A tryptophan sits on a loop of the target, a glutathione peroxidase from Alphaproteobacteria, at the site where a helical minibinder of 67 residues is modelled. All the structures here are computed, and every change in binding is a prediction rather than a measurement.

Target: MMMRRTLLLALAGLAAAPRTLVAQAAPMSHLSAYAFRFGALNGGDIALADFAGKPILVVNTASQCGYTPQYAGLQALWTRYKDRGLVIIGVPSNDFGGQEPGGAPEIARTAQDDYHVTFPLAAKAAVKGGGAHPFYRWAAAERPREAPRWNFHKYLIGRDGRLKAAFASAVDPSDPGLIVAIETELGA

Starting binder: MSKEERRRKVKKEMYEEFYKRFIKEGKELEKRKKKEGMSDDEFYDKLEELNKRLYKEAKKKYKKRLK

Predicted starting complex, target first:
Amino acid sequence: MMMRRTLLLALAGLAAAPRTLVAQAAPMSHLSAYAFRFGALNGGDIALADFAGKPILVVNTASQCGYTPQYAGLQALWTRYKDRGLVIIGVPSNDFGGQEPGGAPEIARTAQDDYHVTFPLAAKAAVKGGGAHPFYRWAAAERPREAPRWNFHKYLIGRDGRLKAAFASAVDPSDPGLIVAIETELGA
Amino acid sequence: MSKEERRRKVKKEMYEEFYKRFIKEGKELEKRKKKEGMSDDEFYDKLEELNKRLYKEAKKKYKKRLK
């Protein structure tokens, strides 16, 4: 008598979805600046990868700071160096002293109308602490002692997308050390 | 000149006075930092206090003209 055998168990191996863990997110120390993007002040995105091969000066800004006139010096750097490949990105932030309380129209009025800024401006972002924009969290991990401590701090990204230098808020855009650093990256 | 244009001009004047005072007193604070060996933490605390005070004084001085 033939015994019946249940053949079955059809496939258990159904569909383990391929799990690409976030483990492919590189450790922060292996990322370059090109992993990051900002929202643009007027809508759209500023993807840092779009500037590959160019040095990038990233500056957190505010409209009600005593350093707000540095917009004029940053615009002068932009005018002097943009045709040689310098990129400047202003990142408005309310993180220091609450000195950027307004939205995009008020930010644009200060930077674009009053100081005639023509370099890219990001949408307002956080720049310190665990809630900071991913670029700022990455940069702080790369240089823990040189993270922003006030408005108008500057990060210099080299032509290879690596973080090359940081400059404190009191360092004016006309500072010889800042200019030498920019010239070095433009020549690299 | 419209009332909005006048307020805008007065607000710009207020900010210009605030910036001038901050740059001047901020430079004195930078000199003190270097001379006294002030830590970065203390410097930025004092810089924030300076900014807050000067901004508040400018707003108070221009309050009537900003109406």

Residues named below with numbers of 63 and higher are the target's, and the rest are the binder's. Each mutant is built from the best design so far and compared with it.

What do Y15L, F18Y and Y19R do together? On the first helix, Tyr15 touches Gln64, Phe18 covers Cys65 and Gly66, and Tyr19 meets Gly66, Thr68 and Pro69.

Prediction: The mutant is expected to be a much weaker binder, and the model cannot place it reliably. Reworking this aromatic patch may spoil its fit, but no single substitution can be blamed.

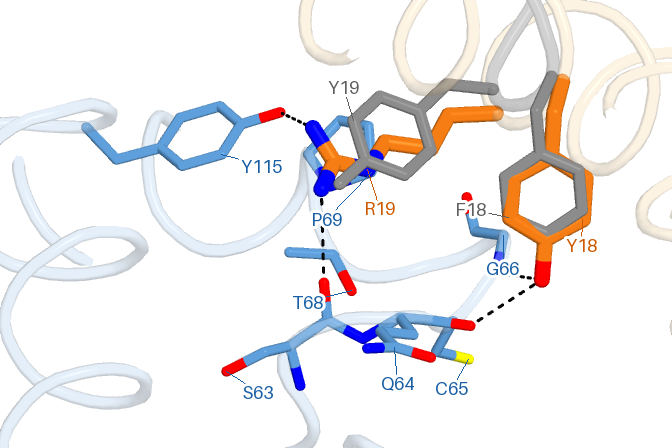
Y19R and F18Y near the target's Cys65, Gly66 and Pro69, with old side chains gray, new ones orange and target residues blue. In every panel, a dashed line is a polar contact in that particular model; the text follows the consensus of the predictions, so the two can differ.

What follows from R8L, where the first helix's Arg8 has no lasting target contact?

Prediction: The calculation disfavors it. Leu8 grazes Asp114 and the second helix gains contacts with Gly97 and Cys65, which does not explain the setback. Losing a positive charge near an aspartate may contribute.

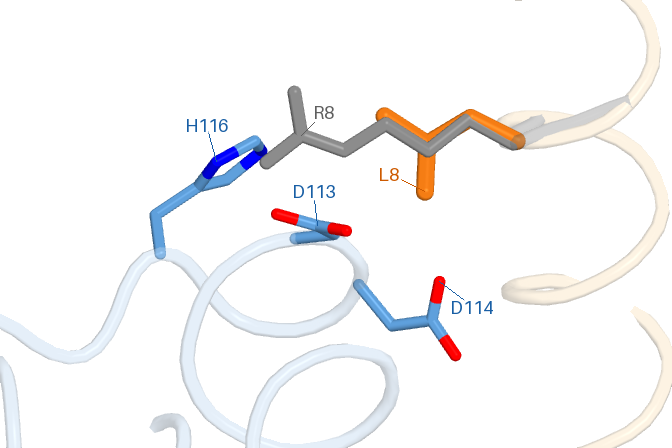
R8L near Asp113, Asp114 and His116, with the old binder overlaid on the new pose.

How does Y15M alone fare, replacing the ring that rests against Gln64?

Prediction: The modelled interaction gets stronger, and Y15M is kept. Met15 only brushes Ser63, but Asn51 gains a hydrogen bond to the Gln64 backbone and Glu48 reaches Gly97. A flexible side chain may let the binder settle better.

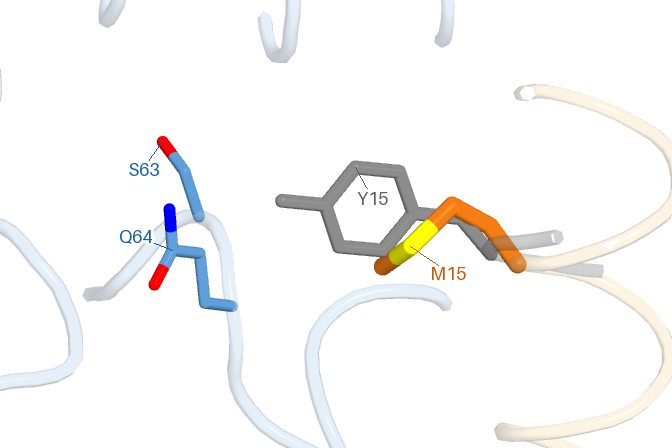
Y15M beside Ser63 and Gln64.

What about Y19L, D41Y and N51Q? Tyr19 touches Gly66, Thr68 and Pro69. On the second helix, Asp41 forms a salt bridge with Arg149, and Asn51 hydrogen-bonds to the backbone of Gln64 and Gly66.

Prediction: This combination is strongly disfavored, with no dependable pose. Removing the charge or lengthening the amide could each disrupt a polar contact.

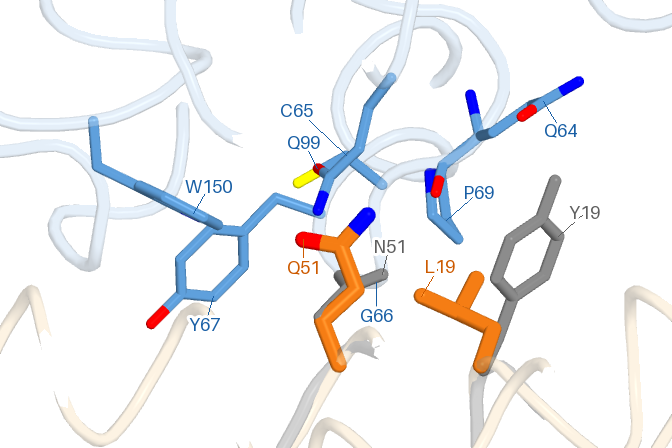
Y19L and N51Q near Gln64, Gly66 and Pro69, overlaid on the earlier design's pose.

What does F18M do to the binder's hold on Cys65 and Gly66, which Phe18 covers?

Prediction: The modelled interaction gets much weaker. Met18 touches only Cys65, and Asn51 loses its bond to the Gln64 backbone, although new hydrogen bonds reach Gln64 and Gln99. Glycine leaves the backbone exposed, and a flat ring probably covers it better.

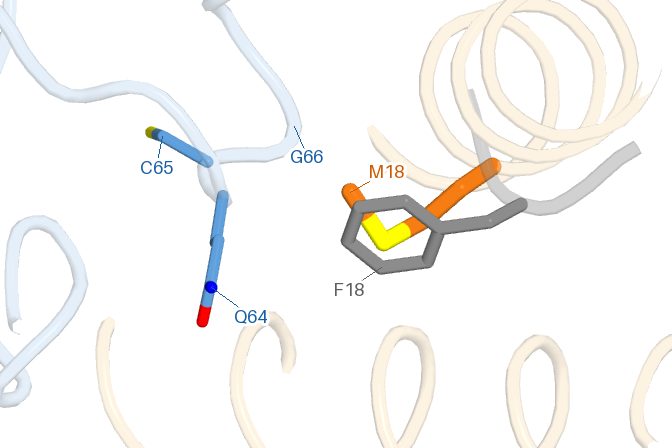
F18M beside Gln64, Cys65 and Gly66.

What happens with F22Q, at a first-helix ring lying against Gly66 and Tyr67?

Prediction: A much weaker binder is expected, and its placement is uncertain. A flexible polar amide is probably a poor substitute for a broad nonpolar face against Tyr67.

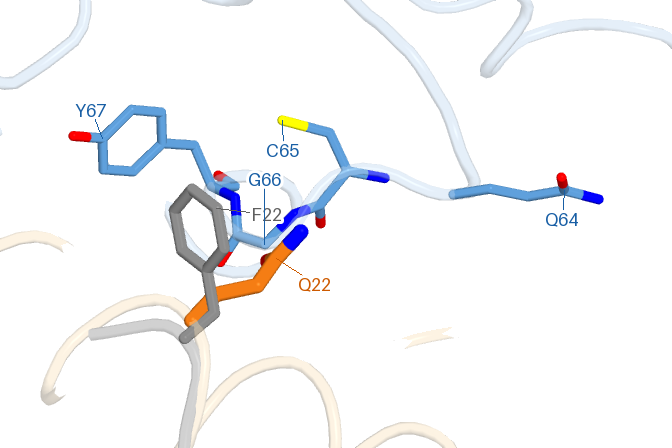
F22Q near Gly66 and Tyr67, overlaid on the earlier design's pose.

How does Y19S change things, given that Tyr19 spans Gly66, Thr68 and Pro69?

Prediction: The calculation strongly favors it, so Y19S joins Y15M. Ser19 hydrogen-bonds to the Gly66 backbone and still touches Pro69. Lys11 now forms a salt bridge with Asp114, Met15 reaches Thr68, and Phe18 reaches Gln64. The small side chain seems to let the helix sit closer.

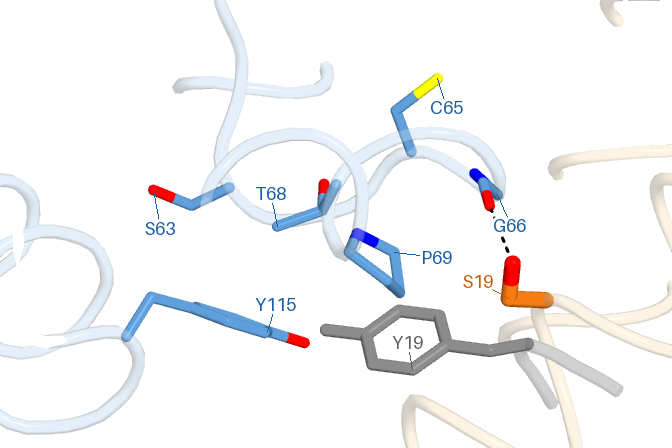
Y19S beside Gly66, Thr68 and Pro69.

What comes of N51E? Asn51 bonds to the backbone of Gln64 and Gly66 and touches Cys65, Gln99 and Trp150.

Prediction: The modelled interaction gets weaker. Glu51 hydrogen-bonds to Gln99, Trp150 and the Gly66 backbone, but the Gln64 bond goes, as do the contacts that Lys11, Met15 and Phe18 just gained. Glutamate is longer and lacks an amide hydrogen donor, so it may shift the binder.

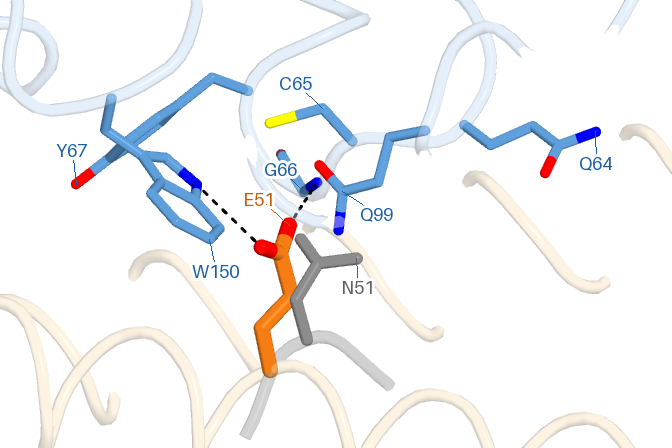
N51E among Gln64, Gly66, Gln99 and Trp150.

How do K12L, E48A and A58M fare together? Lys12 on the first helix grazes Asp114. On the second, Glu48 touches Gly97 and Trp150, while Ala58 has no regular partner.

Prediction: This mutant is expected to be a stronger binder, and all three substitutions are carried forward. Leu12 lies against Asp114 and Tyr115, Ala48 keeps Trp150, and Met58 finds no partner. Arg8 now hydrogen-bonds to His116 and the Asp114 backbone. Nonpolar side chains plausibly suit the aromatic neighbors, though the credit cannot be divided.

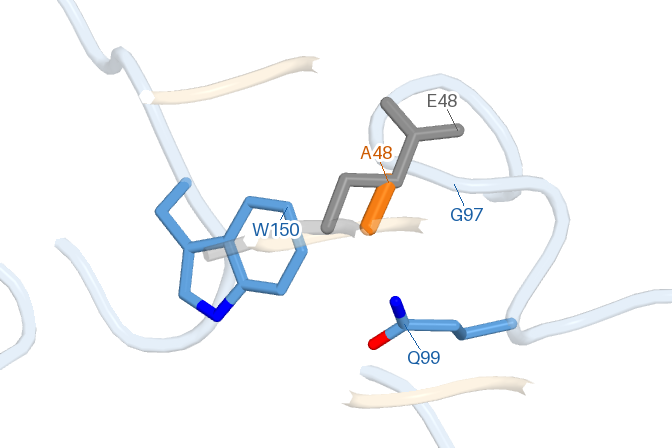
E48A near Gly97, Gln99 and Trp150.

What is the effect of D41S, A48S and N51R? Asp41 pairs with Arg149, Ala48 touches Trp150, and Asn51 bonds to the backbone of Gln64 and Gly66.

Prediction: The calculation heavily disfavors the set. The binder adopts a different pose, with Arg51 forming a salt bridge to Asp175 and neither serine holding a contact. The second helix has probably lost its anchors, though each substitution's share is unknown.

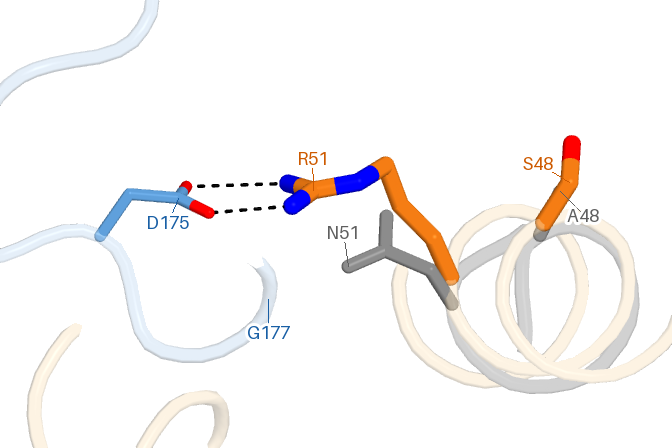
N51R and A48S with Asp175 and Gly177, the old binder overlaid on the new pose.

What does E16H do on the first helix, where Glu16 just reaches Pro69?

Prediction: The modelled interaction is about the same, and the substitution is not kept. His16 makes no lasting contact, suggesting that the original one matters little.

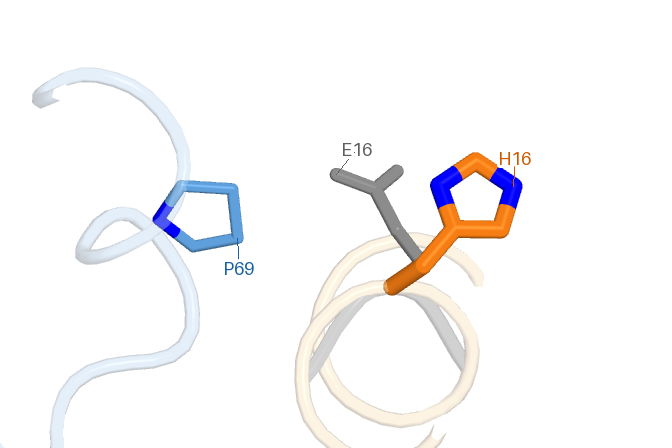
E16H near Pro69.

And R8N, S19L and Y44H? Arg8 bonds to Asp114 and His116, Ser19 bonds to the Gly66 backbone, and Tyr44 on the second helix lies against Arg149 and Trp150.

Prediction: Binding is expected to be far weaker, and no trustworthy pose emerges. Leucine cannot make serine's side-chain hydrogen bond, but the other substitutions could be costly too.

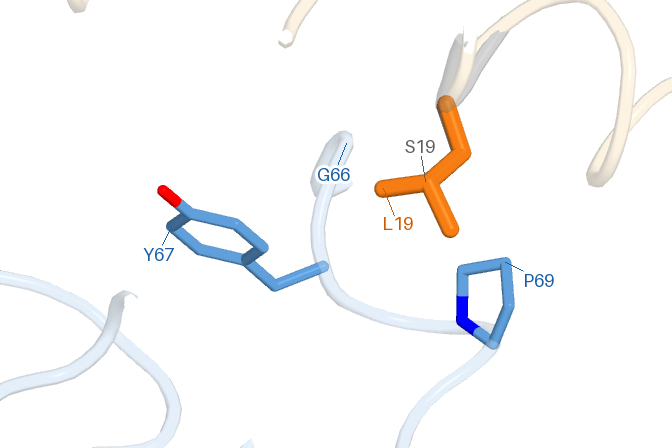
S19L near Gly66, Tyr67 and Pro69, overlaid on the earlier design's pose.

What about E16D, which shortens the side chain that skims Pro69?

Prediction: The calculation shows no real preference, so Glu16 stays. Asp16 skims Pro69 too, as fits a tolerant position at the rim.

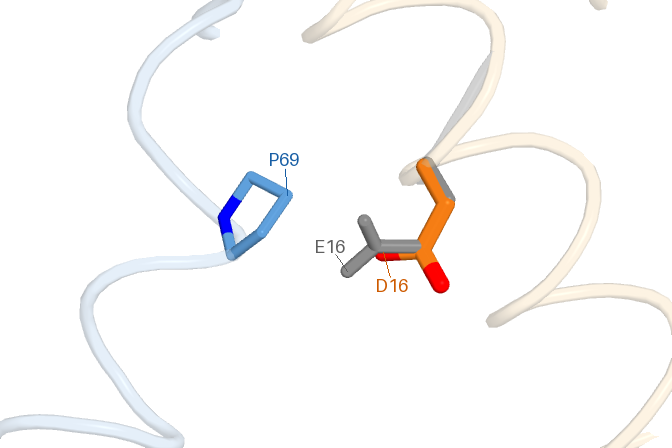
E16D near Pro69.

How do M15I, F22Y and D40T fare? Met15 touches Thr68, Phe22 meets Gly66, Tyr67 and Trp150, and Asp40 on the second helix forms a salt bridge with Arg149.

Prediction: A weaker binder is expected. Tyr22 hydrogen-bonds to Trp150 and Ile15 touches Pro69 instead of Thr68, while Thr40 only grazes Arg149. Leu12 loses Asp114 and Asn51 loses Cys65. The missing salt bridge or altered packing may outweigh the new bond.

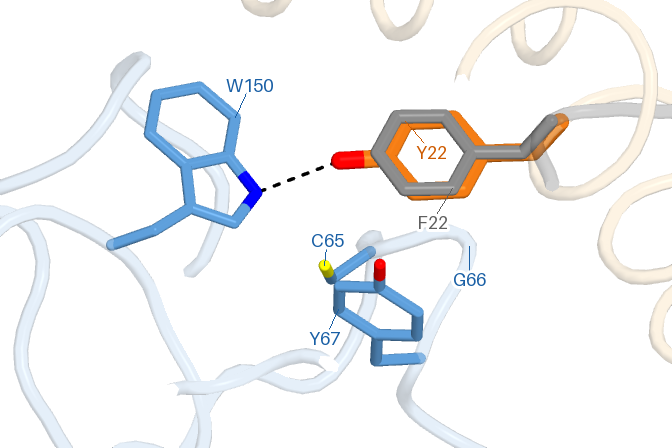
F22Y beside Gly66, Tyr67 and Trp150.

What does R8L do now that Arg8 hydrogen-bonds to His116 and the Asp114 backbone?

Prediction: The modelled interaction is essentially unchanged, and Arg8 stays. Leu8 and Lys11 rest against Asp114, while Leu12 loses that contact. New packing may offset the lost bonds. The same substitution was disfavored earlier, so its effect seems to depend on the surrounding design.

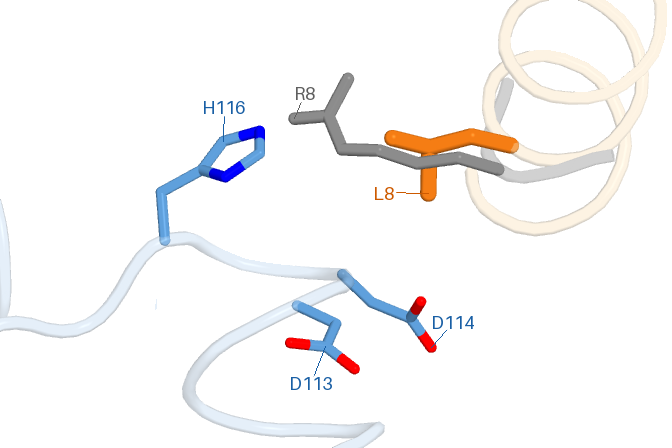
R8L near Asp113, Asp114 and His116.

What follows from F22H, D41Q and L47I? Phe22 meets Gly66, Tyr67 and Trp150, Asp41 pairs with Arg149, and Leu47 on the second helix touches Trp150.

Prediction: The modelled interaction gets far weaker. Ile47 keeps Trp150, but His22 retains only Gly66, Gln41 has no steady partner, and Ile23 loses Tyr67. New hydrogen bonds from Lys11 to Thr110 and from Asn51 to Gln99 apparently cannot make up for the lost packing and charge pairing.

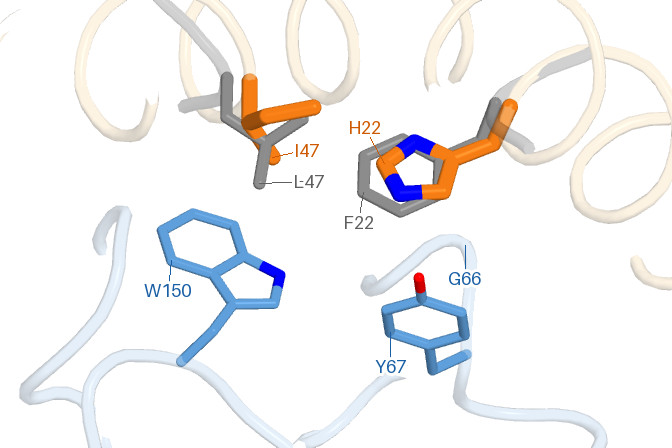
F22H and L47I near Gly66, Tyr67 and Trp150.

How does L47M fare, where Leu47 leans on Trp150?

Prediction: Binding is expected to stay about level, and Leu47 is retained. Met47 also touches Trp150, which seems to accept either nonpolar side chain.

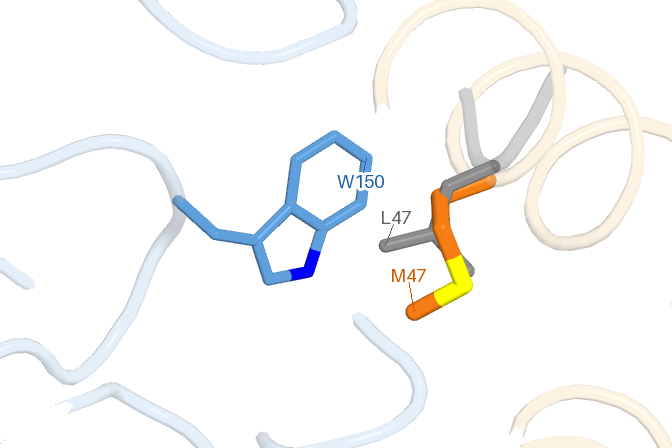
L47M beside Trp150.

The best design overall carries K12L, Y15M, Y19S, E48A and A58M. It is predicted to bind far more strongly than the start, and its interface is modelled with confidence.

Final binder: MSKEERRRKVKLEMMEEFSKRFIKEGKELEKRKKKEGMSDDEFYDKLAELNKRLYKEMKKKYKKRLK

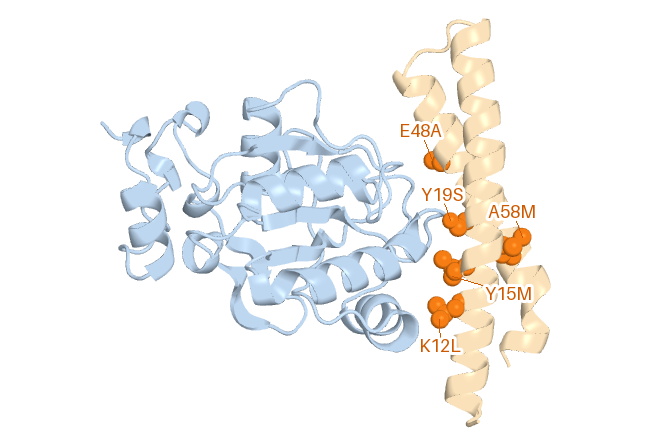
The final complex, with the target pale blue, the binder pale orange and side chains that differ from the start shown as orange spheres.

The predictions favor a close fit to the target's stretch from Gln64 to Pro69. That means phenylalanine at binder positions 18 and 22, flexible methionine at 15, and small serine at 19 and neutral asparagine at 51 to hydrogen-bond with the backbone.

With less direct evidence, they favor surrounding Trp150 with Tyr44, leucine or methionine at 47 and alanine at 48, pairing Asp40 and Asp41 with Arg149, and setting Lys11 and Leu12 against Asp114. Position 16 appears tolerant, and position 8 accepts arginine or leucine in the final design.

The calculations argue against giving up the ring at 18 or placing a polar amide at 22. Bulk at 19 and a longer, charged side chain at 51 are also best avoided. Every mutant that removes an aspartate facing Arg149 is disfavored too, although each carries other substitutions.